# Mutations in a minibinder against a bacterial aspartyl-tRNA amidotransferase

A tryptophan, set in a helix among lysine and arginine side chains, was the most distinctive residue of the site studied on this bacterial aspartyl-tRNA amidotransferase. The target sequence may represent a single domain of the protein. All structures and effects described here were computed, and none rests on a binding measurement.

Target sequence: MTLYQKIQDDMKTAMKEKNVETLSVLRLLWASLKNKAIDLKKELEDAEVISIIKSDAKKIEDALESFVAGERADLADKAKSELVILKKYLPAEMSDEDLESAVRKVLDELGQGNISGMGQAMGAVMEELRDQVDGKRVKVMIERLLKK

Starting binder sequence: DEERFERELLNFILEILEEAREFVEEMTEEVFLSSADGDDDDDEEFLRIIQAFQDAYRALQRFFARFYREIMEDFRERERRRRRRR

Backbone model:
Amino acid sequence: MTLYQKIQDDMKTAMKEKNVETLSVLRLLWASLKNKAIDLKKELEDAEVISIIKSDAKKIEDALESFVAGERADLADKAKSELVILKKYLPAEMSDEDLESAVRKVLDELGQGNISGMGQAMGAVMEELRDQVDGKRVKVMIERLLKK
Amino acid sequence: DEERFERELLNFILEILEEAREFVEEMTEEVFLSSADGDDDDDEEFLRIIQAFQDAYRALQRFFARFYREIMEDFRERERRRRRRR
């Protein structure tokens, strides 16, 4: 069963169970997937579905950061809920332990310890890990390791 | 009180944006259910309209979130200055 078919099945399940929150997220995702399938004139491969989900998740994450900083907890909570639902369809991310080890290794190779190096550190780590982990998570880990 | 008015206007616009999302979700569900009979030709134009709304929704959501953050940062700075004067 393809990931596209799983999303369609989960949408039908959410309708039957009246799971309004999941249905709201999957309606928009399904429309994006269907449009992409029409544009490509083929059934979507799992990698194409994952790419679309990651793109949507990134947009929501950017808004989430600003909602938190703007003290809009109501909008932030809604964004968090959407992210939880979308991320269920993505491959498992690195554990925090594995992420810390990978980031330490890259930072040790750079030999840097100051904040002015954040852009360089982000670039190097993301080049090594780019499809395995979310960039926001990497930024937090770099800040944590450089601060202490 | 222009700063308060700006915040209320942005809240109102964000609420309208969320209502528009609900409308788009209803259209999407109708397209999803109709696609079960395998005739998608008429649905293609609706799906493109739905995609355009989604792209605009996400772009505006991010824009207003950033702008709201800036308003709140300005408000906090002014509050700190008022408290230091006392």

The binder had 86 residues and faced the target with two helices. The first lay over target W30 and its neighbours M15, R27 and L28, while the second ran from target I38 past F67 to R72. At each step, a script mutated the incumbent, the best design so far, and the variant was compared with it. All mutations were in the binder.

## Step 1: F32Y and R58K

F32Y and R58K together were predicted to weaken binding. In the first helix, F32 had nestled among target Q8, M11, K12, M15 and W30; in the second, R58 had rested on target K59 and I60. The variant could not be placed reliably on the target. A hydroxyl may have suited the methionine-lined pocket poorly, but the shorter lysine could equally have been responsible. The starting design remained the incumbent.

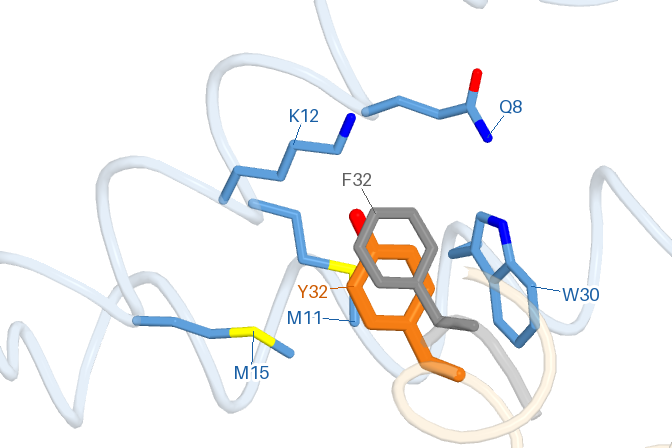
F32Y beside target Q8, M11, K12, M15 and W30, with the old side chain gray, the new one orange and target residues blue. These views use one predicted model apiece and draw its polar contacts as dashes; the text follows the consensus of the predictions, so the two can differ.

## Step 2: L14F and E25G

L14F and E25G, both in the first helix, were predicted to strengthen binding greatly. L14 had only grazed target R72 and L75, whereas the larger F14 packed against target F67 and L75, a natural setting for an aromatic ring. Glycine gave up the hydrogen bond from E25 to target S24 and its salt bridge to R27, barely reaching R27 and L28. Binder E22 took over the bridge, and binder R21 no longer lay near the like charge of target K78. Removing a side chain may have let the helix settle, although this step could not apportion the gain. Both mutations were carried forward.

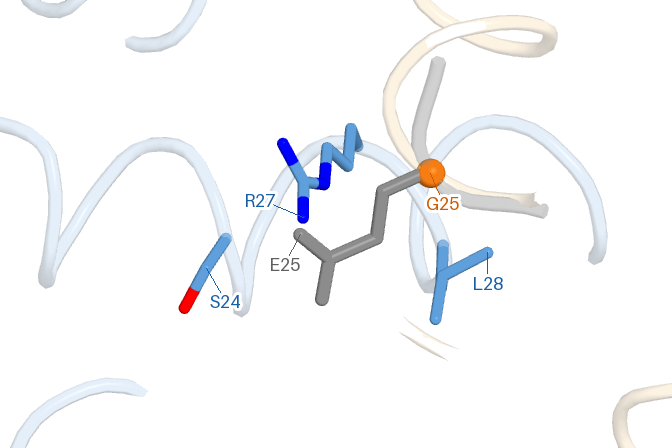
E25G beside target S24, R27 and L28.

## Step 3: E29R and Q51N

A large predicted weakening of binding followed E29R and Q51N. E29, in the first helix, had lain against target M15 and L23 and formed a salt bridge with R27. Q51, in the second, had hydrogen-bonded to target S32. No dependable model of the new complex emerged. Charge reversal beside R27 was a plausible cause, as was the shorter reach of asparagine. Neither mutation was kept.

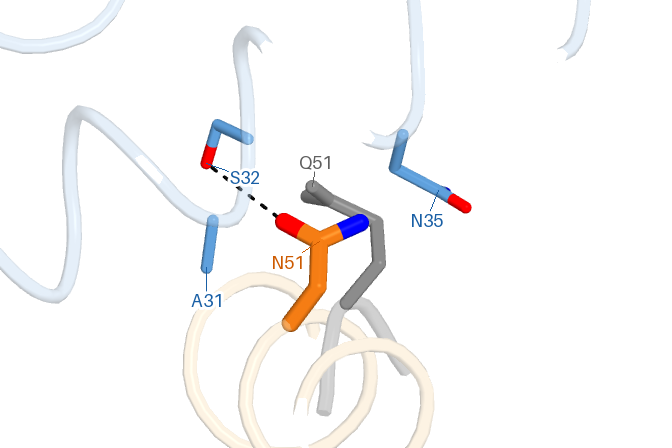
Q51N beside target A31, S32 and N35.

## Step 4: Q54I

Q54I was predicted to strengthen binding. This second-helix glutamine had packed on target L28 and hydrogen-bonded to its backbone and to target S32. Isoleucine kept only the packing, suggesting that a nonpolar partner for the leucine was worth more than those bonds. Binder R21 also gained a hydrogen bond to the backbone of target S24. The variant became the incumbent.

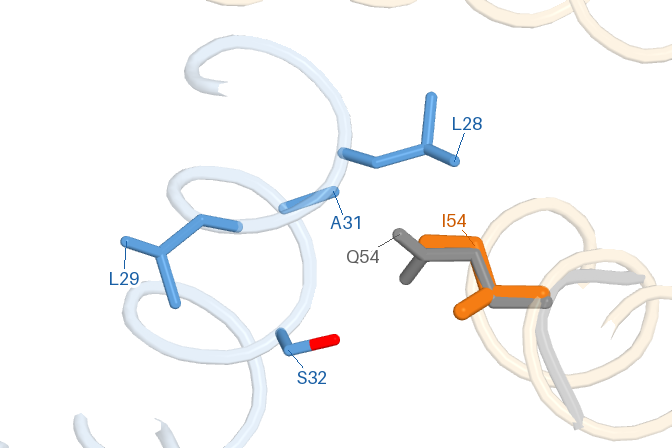
Q54I beside target L28, L29, A31 and S32.

## Step 5: F14L

The reversion F14L was predicted to weaken binding. Leucine only brushed target F67 and L75, on which the ring had packed, and a new hydrogen bond from binder Y68 to target R72 evidently did not compensate. This isolated a benefit of phenylalanine, at least alongside G25 and I54, and F14 stayed.

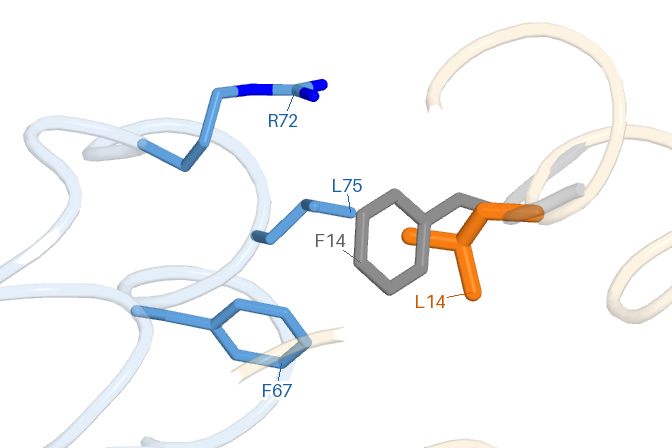
F14L beside target F67, R72 and L75.

## Step 6: L47D and M72I

With L47D and M72I, binding was predicted to weaken sharply. The residues lay toward opposite ends of the second helix: L47 against target K34, with a backbone hydrogen bond to N35, and M72 against target G70. The variant's position on the target was uncertain. Aspartate removed a nonpolar surface, and both replacements favor helices less than the originals, so either could have contributed. The pair was discarded.

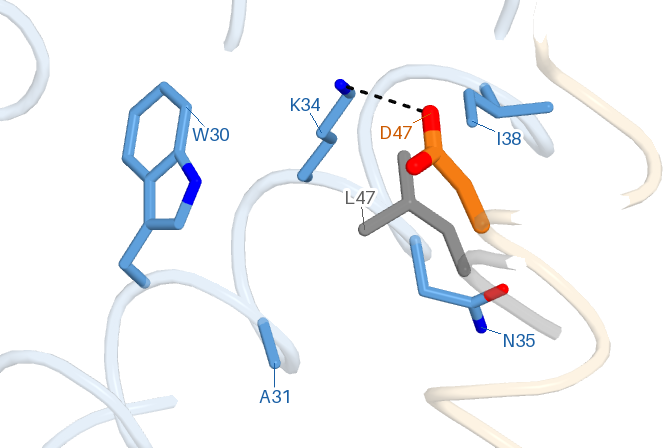
L47D beside target W30, A31, K34, N35 and I38.

## Step 7: F12A and D55N

F12A and D55N left predicted binding essentially unchanged. Neither position, in the first and second helices respectively, touched the target consistently before or after. A salt bridge appeared between binder R48 and target D39 without evident benefit, and the incumbent was retained.

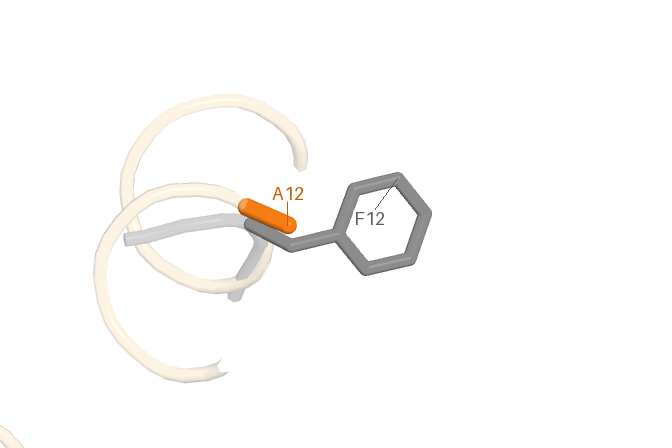
F12A, with no target residue close enough to be drawn.

## Step 8: D37E

D37E made no appreciable difference to predicted binding. It lengthened an acidic side chain late in the first helix, where neither version had a steady partner on the target. It was not adopted.

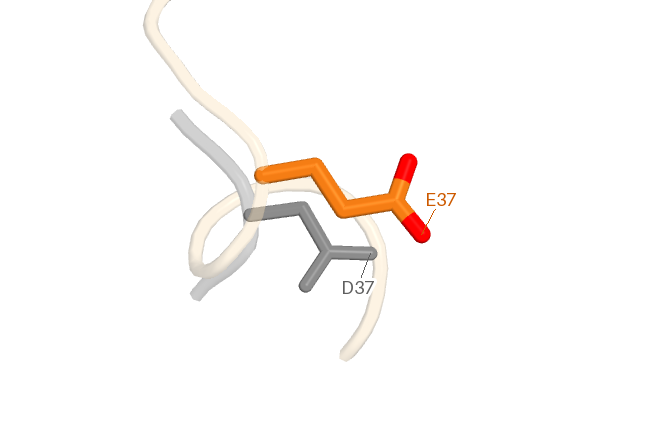
D37E, with no target residue near enough to be shown.

## Step 9: E22A and Y68I

The combination of E22A and Y68I was predicted to weaken binding substantially. Alanine removed the first-helix salt bridge to target R27. Y68, in the second helix, had covered target G70 and R72, whereas isoleucine scarcely met S66 and G70. Hydrogen bonds from binder N11, R21 and Q51 also vanished, suggesting a wider shift that extra packing by F14 did not offset. The effects could not be separated, and both mutations were dropped.

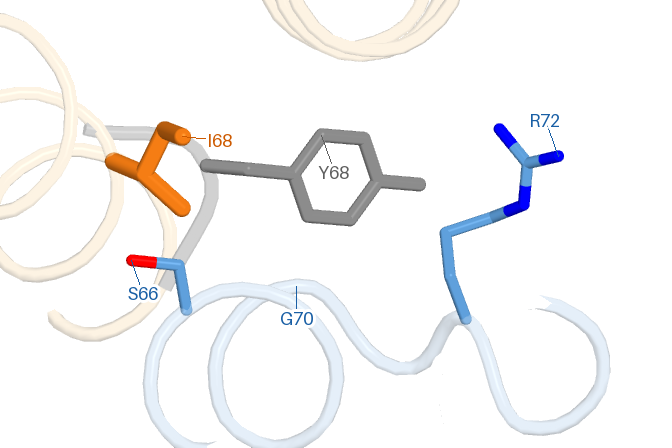
Y68I beside target S66, G70 and R72.

## Step 10: A65L

On its own, A65L was predicted to weaken binding markedly. The small second-helix alanine had sat against target F67, but leucine met S66 instead. Binder R58 lost its packing on target I60 and its salt bridge to E82, and R21 lost its hydrogen bond to S24. The bulkier side chain probably pushed the binder out of a close fit. A65 was retained.

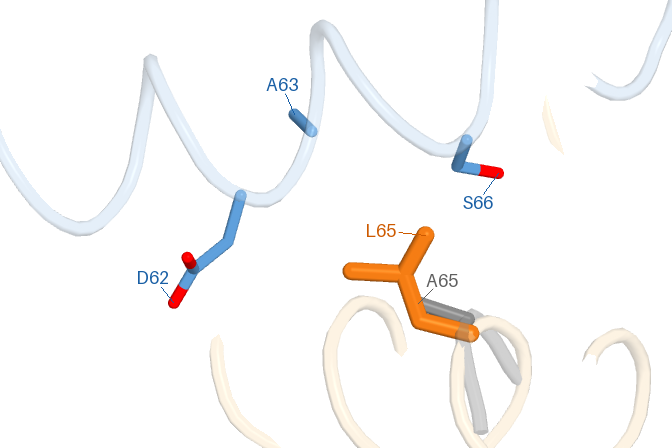
A65L beside target D62, A63 and S66, with the old binder laid onto the new pose.

## Step 11: A36E

Predicted binding stayed about the same with A36E. Alanine, late in the first helix, had made no lasting contact, while glutamate reached target K12 and formed a salt bridge. Binder R62 also paired with target D62. Such bridges may barely repay the cost of shedding water, and the incumbent stood.

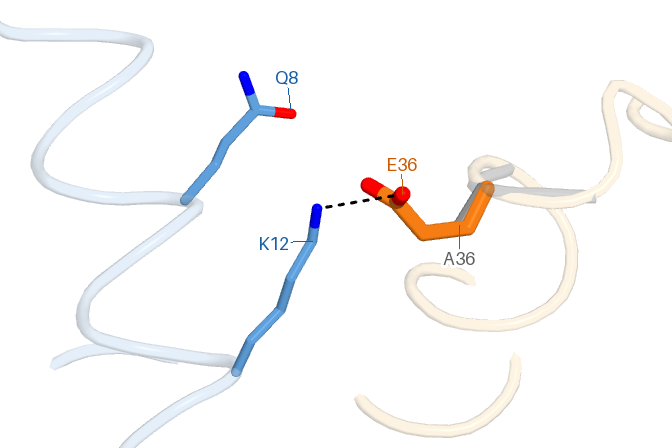
A36E beside target Q8 and K12.

## Step 12: T28I and A65L

T28I with A65L was predicted to weaken binding severely. In the first helix, I28 kept the threonine's contacts with target R27, W30 and A31 and added L28. L65 touched both target S66 and F67, but binder F14 parted from target L75, and R21 came near the like charge of K78. Since A65L alone had caused a large predicted loss, the effect of T28I remained unknown. Neither was carried forward.

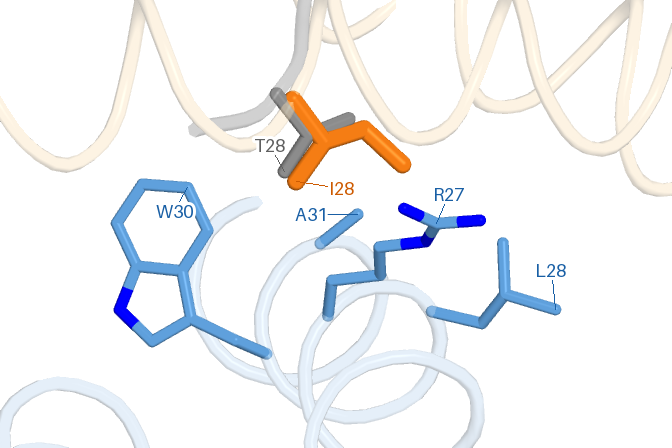
T28I beside target R27, L28, W30 and A31.

## Step 13: Y68E

Y68E was predicted neither to strengthen nor to weaken binding appreciably. Glutamate gave up the tyrosine's contact with target G70 but stayed against R72 and formed a salt bridge with it. The ring thus seemed dispensable when a complementary charge replaced it. The incumbent kept Y68.

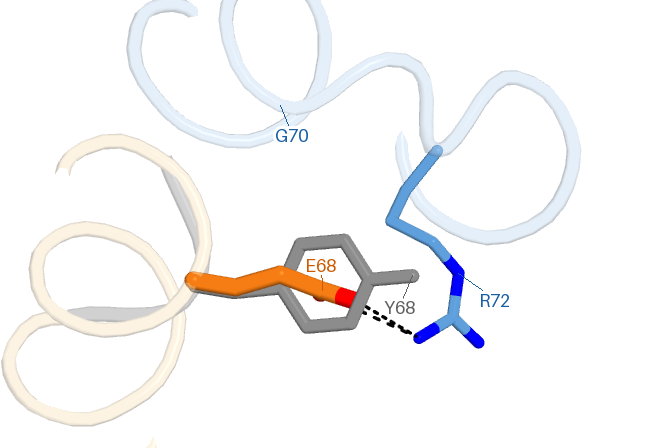
Y68E beside target G70 and R72.

## Step 14: L47D and R58Y

For L47D and R58Y, the prediction was much weaker binding. L47 had packed on target K34, while R58 had lain along target K59 and I60 and bridged to E82, a charge pairing that tyrosine cannot make. The new contacts could not be modelled with confidence. This repeated the result of the earlier L47D pair, casting suspicion on aspartate without isolating it. Both mutations were rejected.

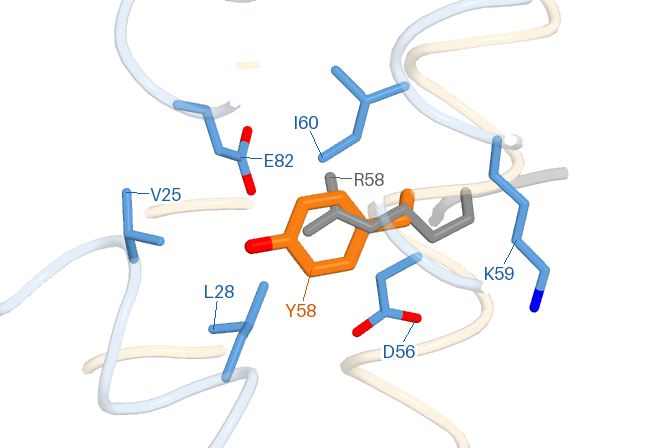
R58Y beside target V25, L28, D56, K59, I60 and E82, with the variant laid onto the earlier design's pose.

## Step 15: R21K and A65L

R21K and A65L were predicted to weaken binding by a wide margin. In the first helix, lysine preserved the arginine's contact with target L28 and salt bridge to E82, but not its hydrogen bond to S24. L65 pressed on target A63, S66 and F67, while binder F14 lost F67. Crowding at position 65 could again explain the result, so lysine could not be judged. The incumbent was unchanged.

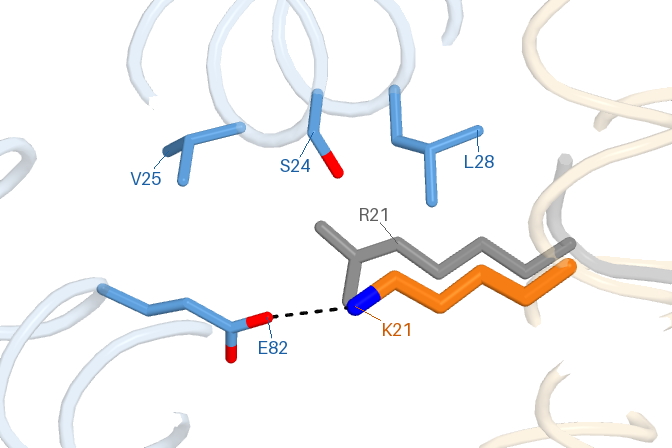
R21K beside target S24, V25, L28 and E82.

## Step 16: E18Y

E18Y had little effect on predicted binding. The first-helix glutamate had formed a salt bridge with target K78, whereas tyrosine only skimmed S24 and K78. Binder E22 gained hydrogen bonds to target S24 and R27, so the bridge was either minor or compensated. E18 was kept.

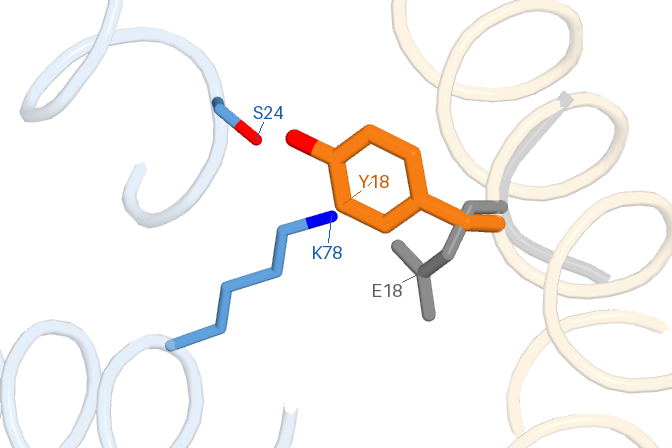
E18Y beside target S24 and K78.

## Step 17: E22W and F32L

Binding was predicted to weaken with E22W and F32L. W22 packed on target V20 and R27 and made a backbone hydrogen bond with R27, but the salt bridge was gone. L32 stayed against target Q8, M11, K12 and W30 without reaching M15, which binder E29 also lost. Either the missing charge or the less filled pocket could have been responsible, and the pair was set aside.

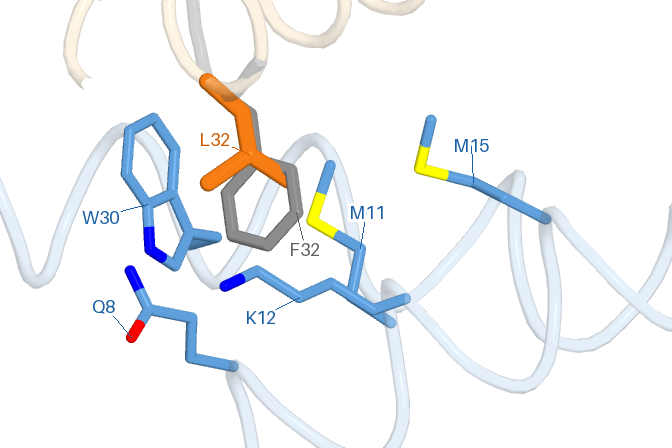
F32L beside target Q8, M11, K12, M15 and W30.

## Step 18: N11I and L33F

N11I and L33F, both in the first helix, were predicted to weaken binding. Isoleucine could not reproduce the hydrogen bond from N11 to target R72 and hardly touched that residue. F33 rested on target M15 as leucine had, gaining no further partner. The lost bond was the more visible explanation, though it was not tested alone. Neither mutation was retained.

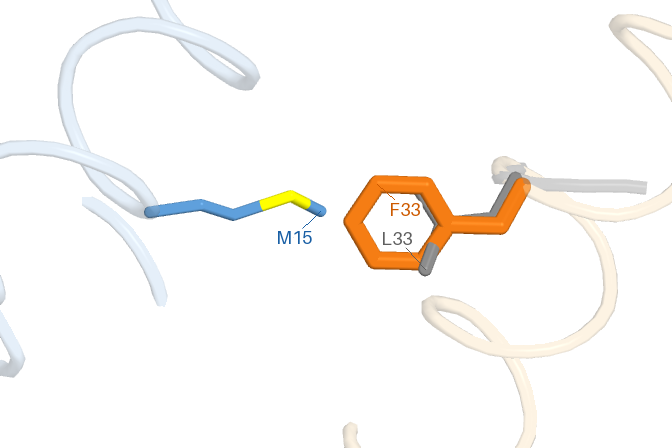
L33F beside target M15.

## The final design

The best design overall arose at step 4 and carried L14F, E25G and Q54I. Its interface was modelled with confidence, and it was predicted to bind far more strongly than the starting design.

Final binder sequence: DEERFERELLNFIFEILEEAREFVGEMTEEVFLSSADGDDDDDEEFLRIIQAFIDAYRALQRFFARFYREIMEDFRERERRRRRRR

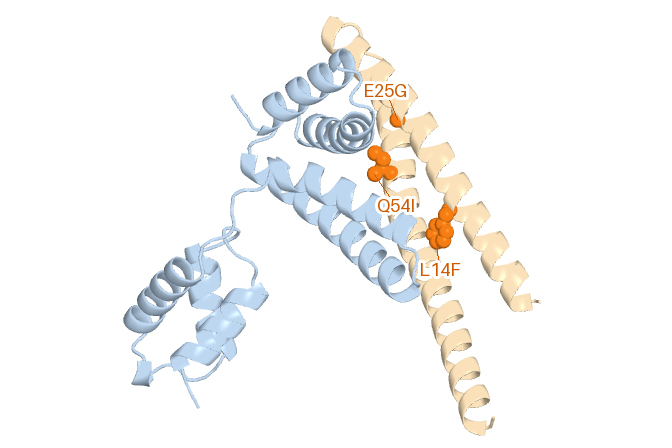
The final complex, with the target pale blue, the binder pale orange and side chains that differ from the start as orange spheres.

## What the predictions favored

The clearest preferences were for nonpolar side chains of suitable size: phenylalanine at binder position 14 against target F67 and L75, isoleucine at 54 against target L28, and a small alanine at 65 beside target F67. Glycine at 25 accompanied the largest predicted gain but was never tested alone.

Evidence from paired mutations, and therefore less certain, favored keeping binder F32 in the pocket by target W30 and M15, and L47 against target K34. It likewise favored acidic residues at binder positions 22 and 29 for target R27, arginine at 58 for target E82, and hydrogen-bonding amides at 11 and 51 for target R72 and S32. Position 68 accepted tyrosine or glutamate.

The predictions argued most directly against extra bulk at 65 and a smaller side chain at 14, and more tentatively against aspartate at 47. New salt bridges to target K12 or R72, and mutations away from the interface, offered no predicted advantage.